# Shaping a nanobody against a rhodanese-related sulfurtransferase

The target was a rhodanese-related sulfurtransferase from Actinomycetes, of which the chain used here may represent a single domain.

Target sequence: MVKDLTGTELVELIDSGHPLTLVDALPESYYNQAHLPGAINLVEPDVATRAADVLPDRDRTVVTYCSNRACGNSGAVARRLEQLGYTDVRTYPDGIQDWVESGRPVETGQEVSA

Starting nanobody: EVQLVESGGGLVQAGGSLRLSCAASGSTFIILLTRWYRQAPGKQRELVASILFIGDIDYVDSVKGRFTISRDNAENTLYLQMNSLKPEDTAVYYCWDIIEVDGVRSYWGQGTQVTVSS

Here is the predicted structure of the unmutated complex.
């Protein structure tokens, strides 16, 4: 049941105050260069070992993304999260390229709270 | 303030090569996306190549195999290597960068002339 979001739909979801966690599915070196505000980093090979720690609420909305539509990483993470029992997993397939082309803000460095 | 400066243009005979540079100067920043555009006299500005910060690269069909976009993160410089140049490549070449410096913003360079003689 993985739903795809456009950049506009993602912004609307965020702006509505809907609780969600953004998951950057790219390797850490790319995540550290730029990621969506508040995103955590979780690559597909680490989902089974890290999901319970970084996504403790299985009913919270999770939106996965990576670089652009050619990137399969976000879909892979989303499928693994569904297999682990996460009930509301969505993807942002146009990814961080679409985000920055739309002039939207990013964060840099390791996971930090704003 | 961030400034973009293109260089490396000039006059070259058909079949020759040029390497364009796009150097970003200013405060601490991160270049998220670079595009090279070109504009020939009397024509609309057209996209030539782009590179995303993770290394994803796209080219327009007319330059594939002849042009190579690259970046040097240590120097904050992006390059466009142009090989097998043709008279139809004659244009002013511009770099356009999306940069994080205290907000995500776009910047244009002033352009560099490339002239390919037959």
């Amino acid at each position: 049941m993985v739903k795809d979001l456009t950049g506009t739909e993602l912004v609307e979801l965020i702006d509505s105050g809907h609780p969600l966690t953004l998951v950057d599915a790219l390797p850490e070196s790319y995540y550290n260069q730029a990621h969506l505000p508040g995103a955590i980093n979780l690559v597909e090979p680490d989902v089974a070992t890290r999901a319970a720690d970084v996504l403790p609420d299985r009913d919270r909305t999770v939106v996965t993304y990576c670089s652009n539509r050619a990137c399969g990483n976000s879909g892979a993470v989303a499928r693994r999260l569904e297999q682990l029992g996460y009930t509301d997993v969505r993807t942002y397939p146009d990814g961080i390229q679409d985000w920055v082309e739309s002039g939207r803000p990013v964060e840099t460095g390791q996971e930090v709270s704003a | 303030e961030v400034q973009l400066v293109e260089s490396g243009g000039g006059l070259v005979q058909a079949g020759g090569s040029l390497r364009l540079s796009c150097a970003a100067s200013g405060s601490t920043f991160i270049i998220l996306l670079t595009r090279w555009y070109r504009q020939a006299p009397g024509k609309q500005r057209e996209l030539v190549a782009s590179i995303l910060f993770i290394g994803d690269i796209d080219y327009v069909d007319s330059v594939k195999g002849r042009f190579t976009i690259s970046r040097d993160n240590a120097e904050n410089t992006l390059y466009l290597q142009m090989n097998s140049l043709k008279p139809e490549d004659t244009a002013v070449y511009y770099c356009w960068d999306i940069i994080e410096v205290d907000g995500v913003r776009s910047y244009w360079g002033q352009g560099t002339q490339v002239t390919v003689s037959s």

The site considered here combined helices and loops. The target's helices supplied Tyr30, Gln33, Ile96, Gln97, Val100 and Glu101, and its loops added Leu26, Ala34, Ser67, Asn68, the stretch from Gly103 to Val106, and Thr108.

All structures and binding effects came from computation, and none was measured. Each trial made one mutation in the incumbent, the best design up to that point, and was judged against it. The first incumbent was the starting nanobody, which could not be placed on the target with confidence. Numbering is sequential along each chain and follows no antibody scheme.

## Nonpolar side chains of the binding loops

Trial 1 made F53W in the nanobody's second binding loop, CDR2, and the mutation was predicted to be deleterious. Tryptophan kept the position aromatic while enlarging the ring system. Neither design had a reliable pose, so no contact could explain the difference.

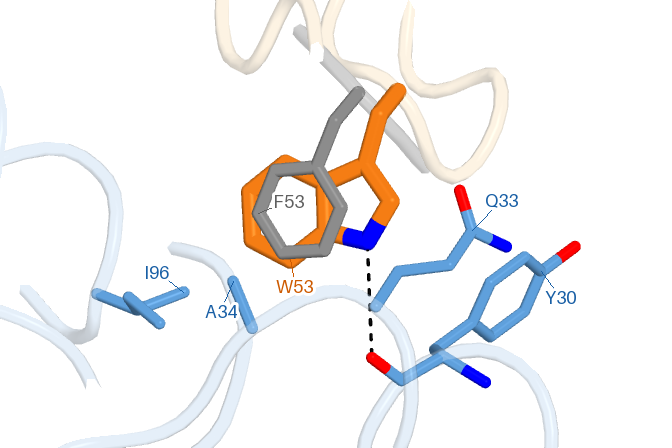
Close-up of F53W, with the old side chain in gray, the new one in orange, and target residues Tyr30, Gln33, Ala34 and Ile96 in blue. Here and below, any dashes link polar atoms that lie close in one sampled model; some don't hold up in repeat predictions, and the text doesn't count them.

L52D, in trial 2, gave a poorer predicted binder. It exchanged a branched hydrocarbon in CDR2 for a short carboxylate, which is costly to take out of water. The nanobody's placement stayed uncertain, leaving it unclear whether that cost applied.

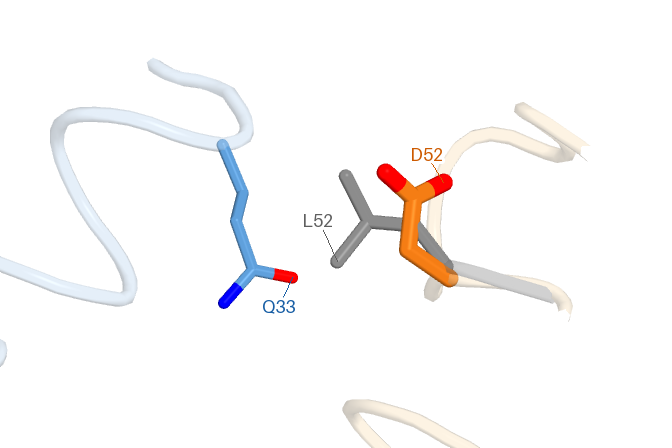
L52D near target Gln33, with the old binder laid onto the new pose.

In trial 3, the CDR1 mutation I30R was computed to be unfavorable. A compact nonpolar side chain became long, flexible and positively charged, and no dependable binding mode emerged.

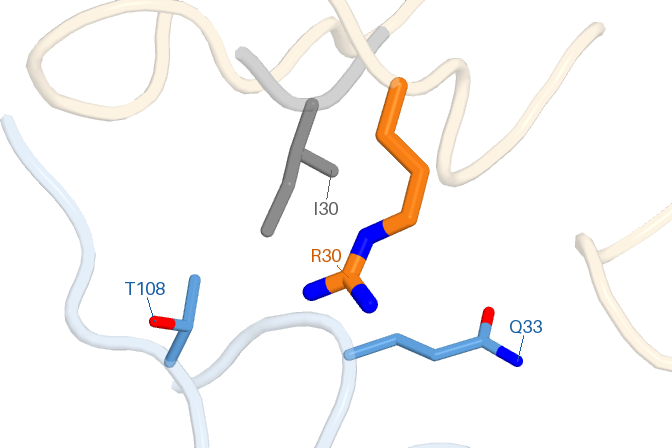
I30R shown with target Gln33 and Thr108.

Trial 4 tested L52H, which was predicted to be deleterious. Both polar replacements for the binder's Leu52 had now fallen short, suggesting a preference for a nonpolar side chain, although there was no trustworthy pose to support the idea.

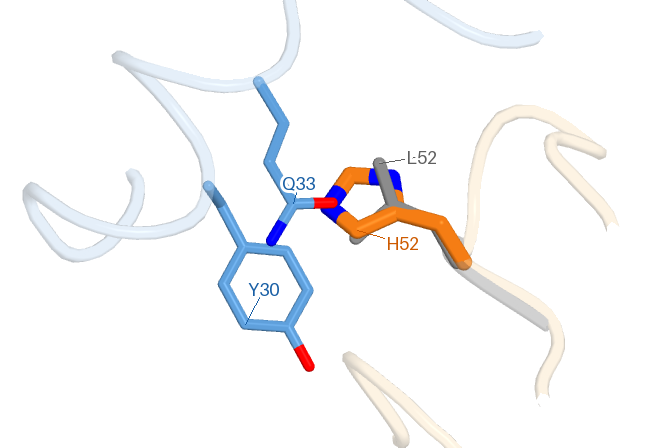
L52H near target Tyr30 and Gln33, with the old binder superposed on the new pose.

The V104G variant of trial 5 was a poorer predicted binder. Glycine removed a side chain from CDR3 and would be expected to loosen the loop, but the docking remained too uncertain to identify a cause.

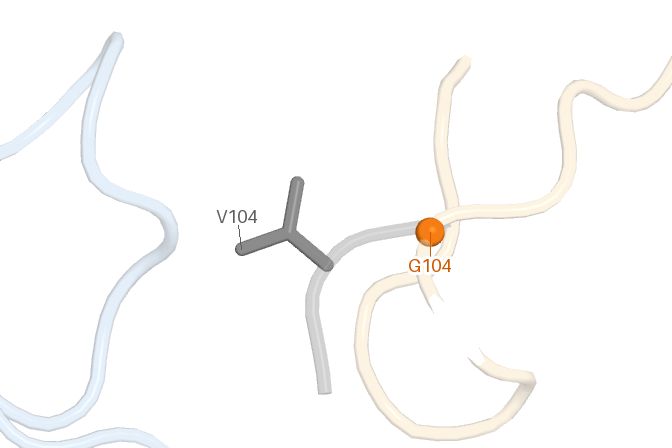
V104G with the old binder laid onto the new pose and no target residue close enough to draw.

Trial 6 introduced L32F in CDR1, and the result was computed to be unfavorable. The position stayed hydrophobic but acquired a larger, flat side chain. Once again the model settled on no convincing arrangement of the partners.

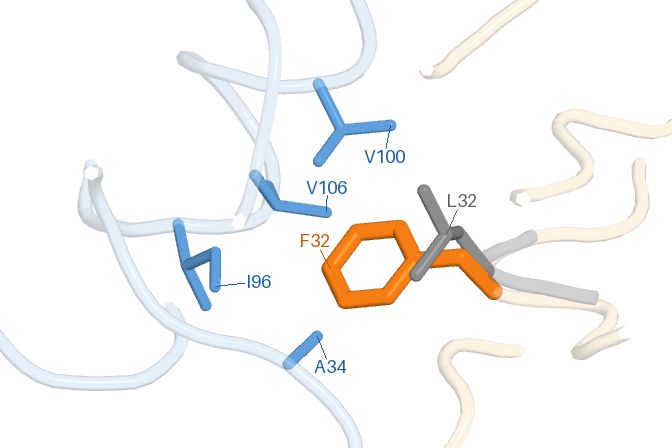
L32F shown with target Ala34, Ile96, Val100 and Val106.

I54M, the CDR2 mutation of trial 7, was predicted to be deleterious. Methionine replaced the branched isoleucine with a longer, more flexible nonpolar chain, and the pose remained unresolved. The starting nanobody was still the incumbent.

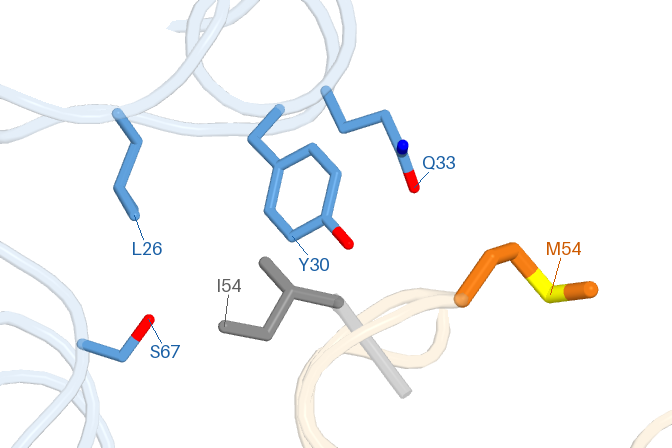
I54M shown with target Leu26, Tyr30, Gln33 and Ser67.

I54T, the CDR2 mutation of trial 8, was predicted to be strongly beneficial. With Ile54 no contacts could be reliably assigned, whereas the variant adopted a defined pose. The binder's Thr54 rested against target Tyr30, formed a backbone hydrogen bond with it, and also hydrogen-bonded to target Ser67.

Threonine shares isoleucine's branch at the beta carbon, but it is smaller and carries a hydroxyl group. It plausibly suited a patch that offered an aromatic ring beside a small polar residue, where neither isoleucine nor methionine could donate a side-chain hydrogen bond. I54T was carried forward in the new incumbent.

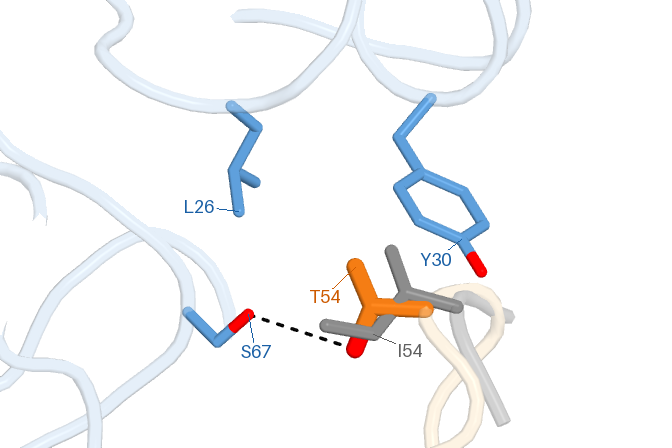
I54T shown with target Leu26, Tyr30 and Ser67.

## CDR3, CDR1 and the target loop around Val106

In trial 9, S106K in CDR3 produced a far poorer predicted binder. The binder's Ser106 had made no persistent contact with the target, yet with lysine there the complex was no longer modelled with confidence. The contacts did not explain this, though the added length or charge may have disturbed the loop.

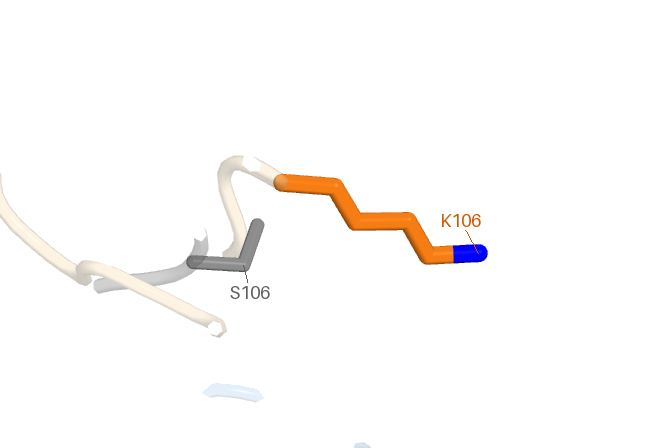
The S106K variant laid onto the earlier design's pose, with no target residue close enough to draw.

Trial 10 made E100D in CDR3, which was computed to be highly unfavorable. The binder's Glu100 had lain against target Val106 and Thr108, and the aspartate variant had no reliable pose. Aspartate retains the charge on a shorter stalk, so it may have offered less hydrocarbon for packing while holding its carboxylate too near the nonpolar valine.

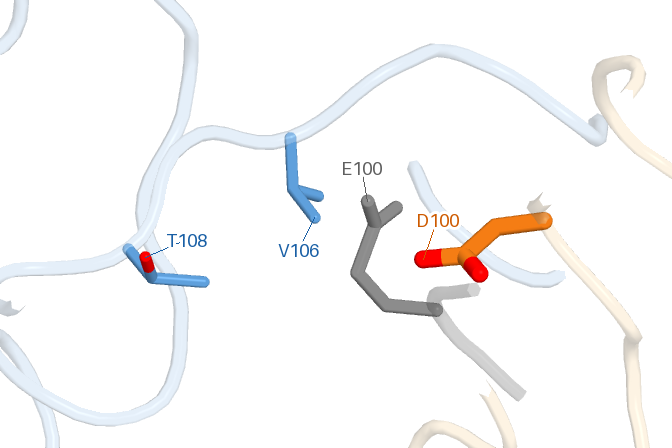
The E100D variant laid onto the earlier design's pose, beside target Val106 and Thr108.

Trial 11 revisited I30R, now alongside Thr54, and the mutation was predicted to be strongly deleterious. The binder's Ile30 had packed against target Gln33, while arginine only grazed Gln33 and Thr108. Elsewhere, the binder's Val104 lost its contact with target Val106, suggesting that a bulky residue in CDR1 could unsettle the way CDR3 met the target.

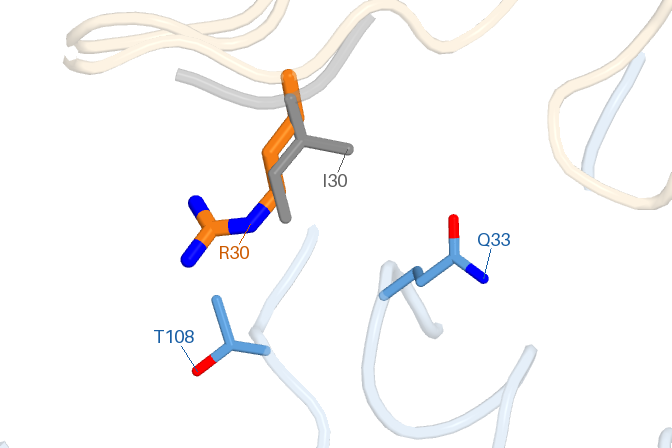
I30R in the Thr54 background, shown with target Gln33 and Thr108.

Trial 12 revisited binder position 100 with E100N, which gave a better predicted binder. Glutamate had touched target Val106 and Thr108, and asparagine kept only the contact with Val106, so the gain did not come from new partners.

Asparagine is close to aspartate in size but uncharged. Their opposite outcomes suggested that a short side chain was acceptable beside the target's valine provided it was neutral, and that glutamate's length had made its charge tolerable. The incumbent now carried I54T+E100N.

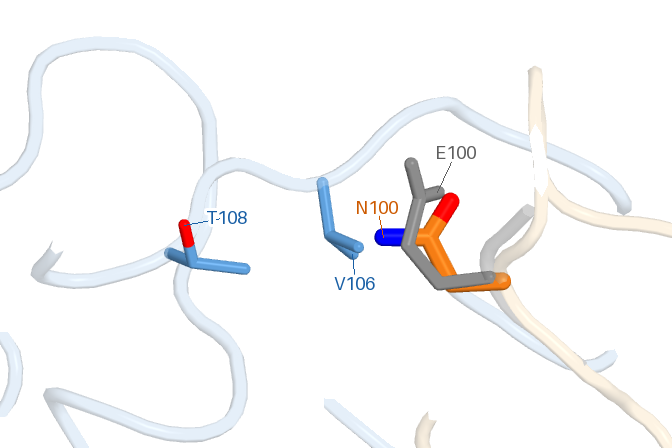
E100N shown with target Val106 and Thr108.

## CDR2, CDR1 and the target helix around Gln33

F53K, in trial 13, was computed to be highly unfavorable. The binder's Phe53 had nestled among target Tyr30, Gln33, Ala34 and Ile96, and with lysine the nanobody's placement became uncertain. A flexible, charged chain was probably a poor substitute for a ring on this largely nonpolar patch. The earlier F53W result hinted that ring size mattered too, although it came from a design without a defined pose.

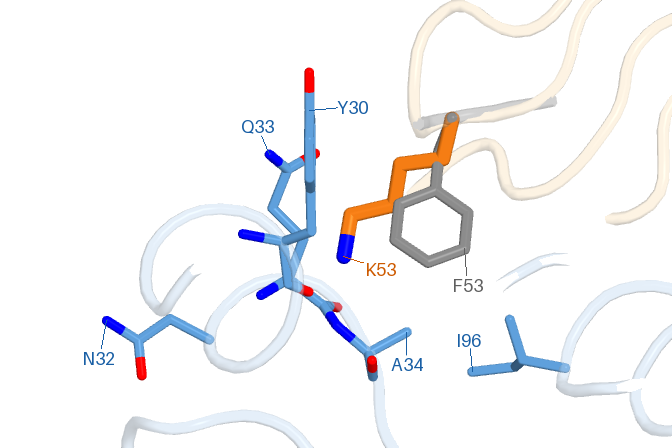
The F53K variant laid onto the earlier design's pose, with target Tyr30, Asn32, Gln33, Ala34 and Ile96.

Trial 14 applied I30R to the I54T+E100N incumbent and yielded a far poorer predicted binder. Here the binder's Ile30 had only brushed target Gln33, but its replacement left no dependable pose. Arginine had thus been disfavored in every background tried, and so light a contact could hardly account for a loss this large.

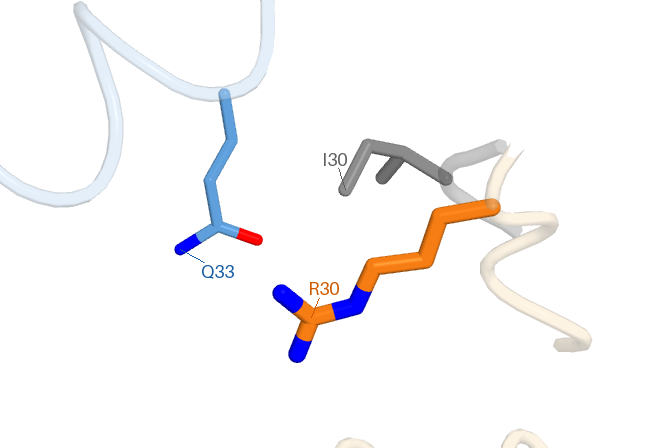
The I30R variant superposed on the earlier design's pose, near target Gln33.

The CDR1 mutation T28S, in trial 15, was predicted to be roughly neutral. Neither threonine nor serine engaged the target in a sustained way, which was consistent with the missing methyl group mattering little. The incumbent kept Thr28.

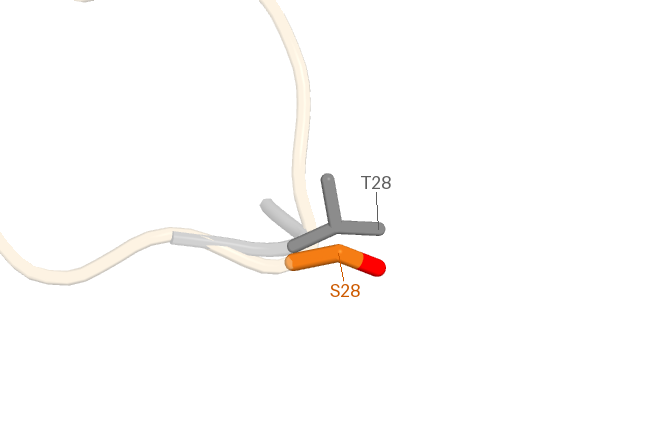
T28S, with no target residue close enough to draw.

In trial 16, I30F was predicted to be strongly deleterious. The glancing contact between the binder's Ile30 and target Gln33 gave way to an unresolved complex. Since phenylalanine is uncharged, charge alone could not explain the results at this position. Both replacements were larger than isoleucine and lacked its beta branch, so limited room or a role in shaping CDR1 seemed more likely.

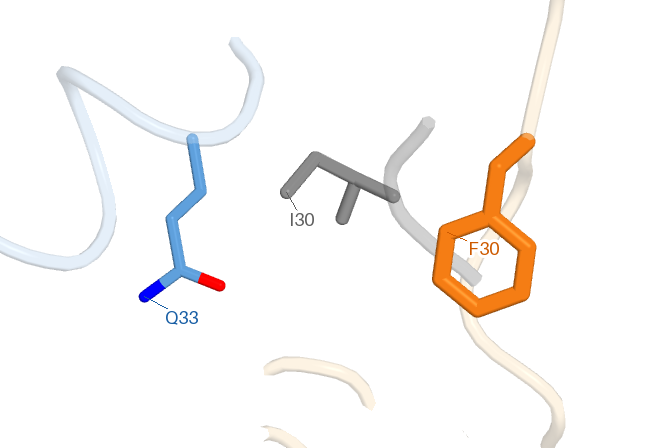
The I30F variant laid onto the earlier design's pose, near target Gln33.

## CDR3 and the target segment from Val100 to Val106

Trial 17 made V104I, which was computed to be unfavorable. The binder's Val104 had fitted against target Val100, Gly103, Arg104, Pro105 and Val106, and of these isoleucine retained only Gly103. One extra carbon apparently kept the side chain from seating closely. Together with the earlier loss from V104G in the starting design, this suggested that valine was near the preferred size.

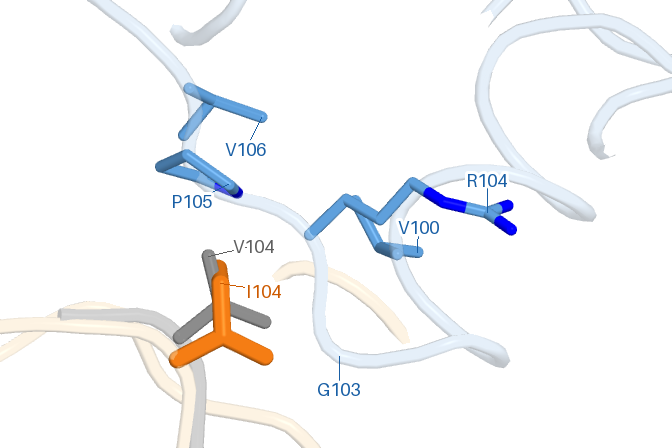
V104I shown with target Val100, Gly103, Arg104, Pro105 and Val106.

## The interface as a whole

The best design overall carried I54T+E100N. It was a far better predicted binder than the starting nanobody, and its interface was modelled with moderate confidence.

Final nanobody: EVQLVESGGGLVQAGGSLRLSCAASGSTFIILLTRWYRQAPGKQRELVASILFTGDIDYVDSVKGRFTISRDNAENTLYLQMNSLKPEDTAVYYCWDIINVDGVRSYWGQGTQVTVSS

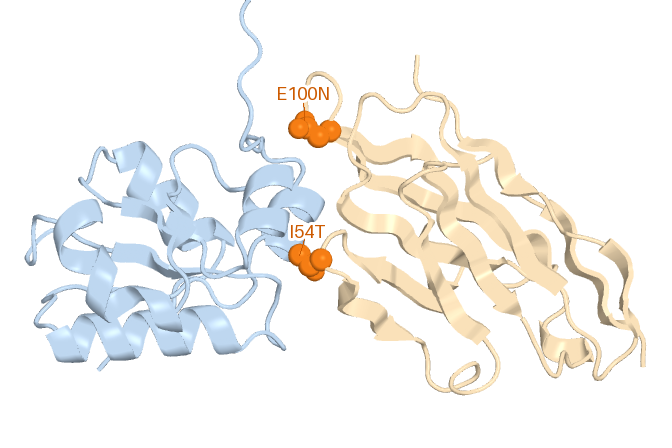
The final complex, with the target in pale blue, the binder in pale orange, and the side chains changed by I54T+E100N as orange spheres.

In CDR2, the predictions favored hydrophobic packing next to short hydrogen-bonding side chains. The binder's Phe53 covered the patch around target Tyr30 and Ile96, and its Leu52 lay against target Ser67 and Gln97. The binder's Thr54, source of the largest gain, linked target Tyr30 and Ser67, while its Asp56 also hydrogen-bonded to that serine. In CDR3, the predictions favored a neutral amide at position 100 and a closely fitting valine at 104, both against target Val106.

The rest of the modelled interface centered on the target's Val100 and Glu101. The binder's Leu32 packed against the valine, Leu33 against the glutamate and Ile98 against both, while its Arg35 formed a salt bridge with the glutamate. Of these binder residues only Leu32 was mutated, so the case for the others rested on the structure alone.

The predictions disfavored polar replacements at binder position 52, lysine or tryptophan at 53, longer nonpolar chains at 54, aspartate at 100, glycine at 104, and added bulk at 30, 32 or 104. They also disfavored lysine at 106, where serine had no lasting contact. Overall, they favored a binder with a phenyl ring and a small hydroxyl-bearing residue beside target Tyr30, and compact, uncharged side chains along the target's Val106 loop.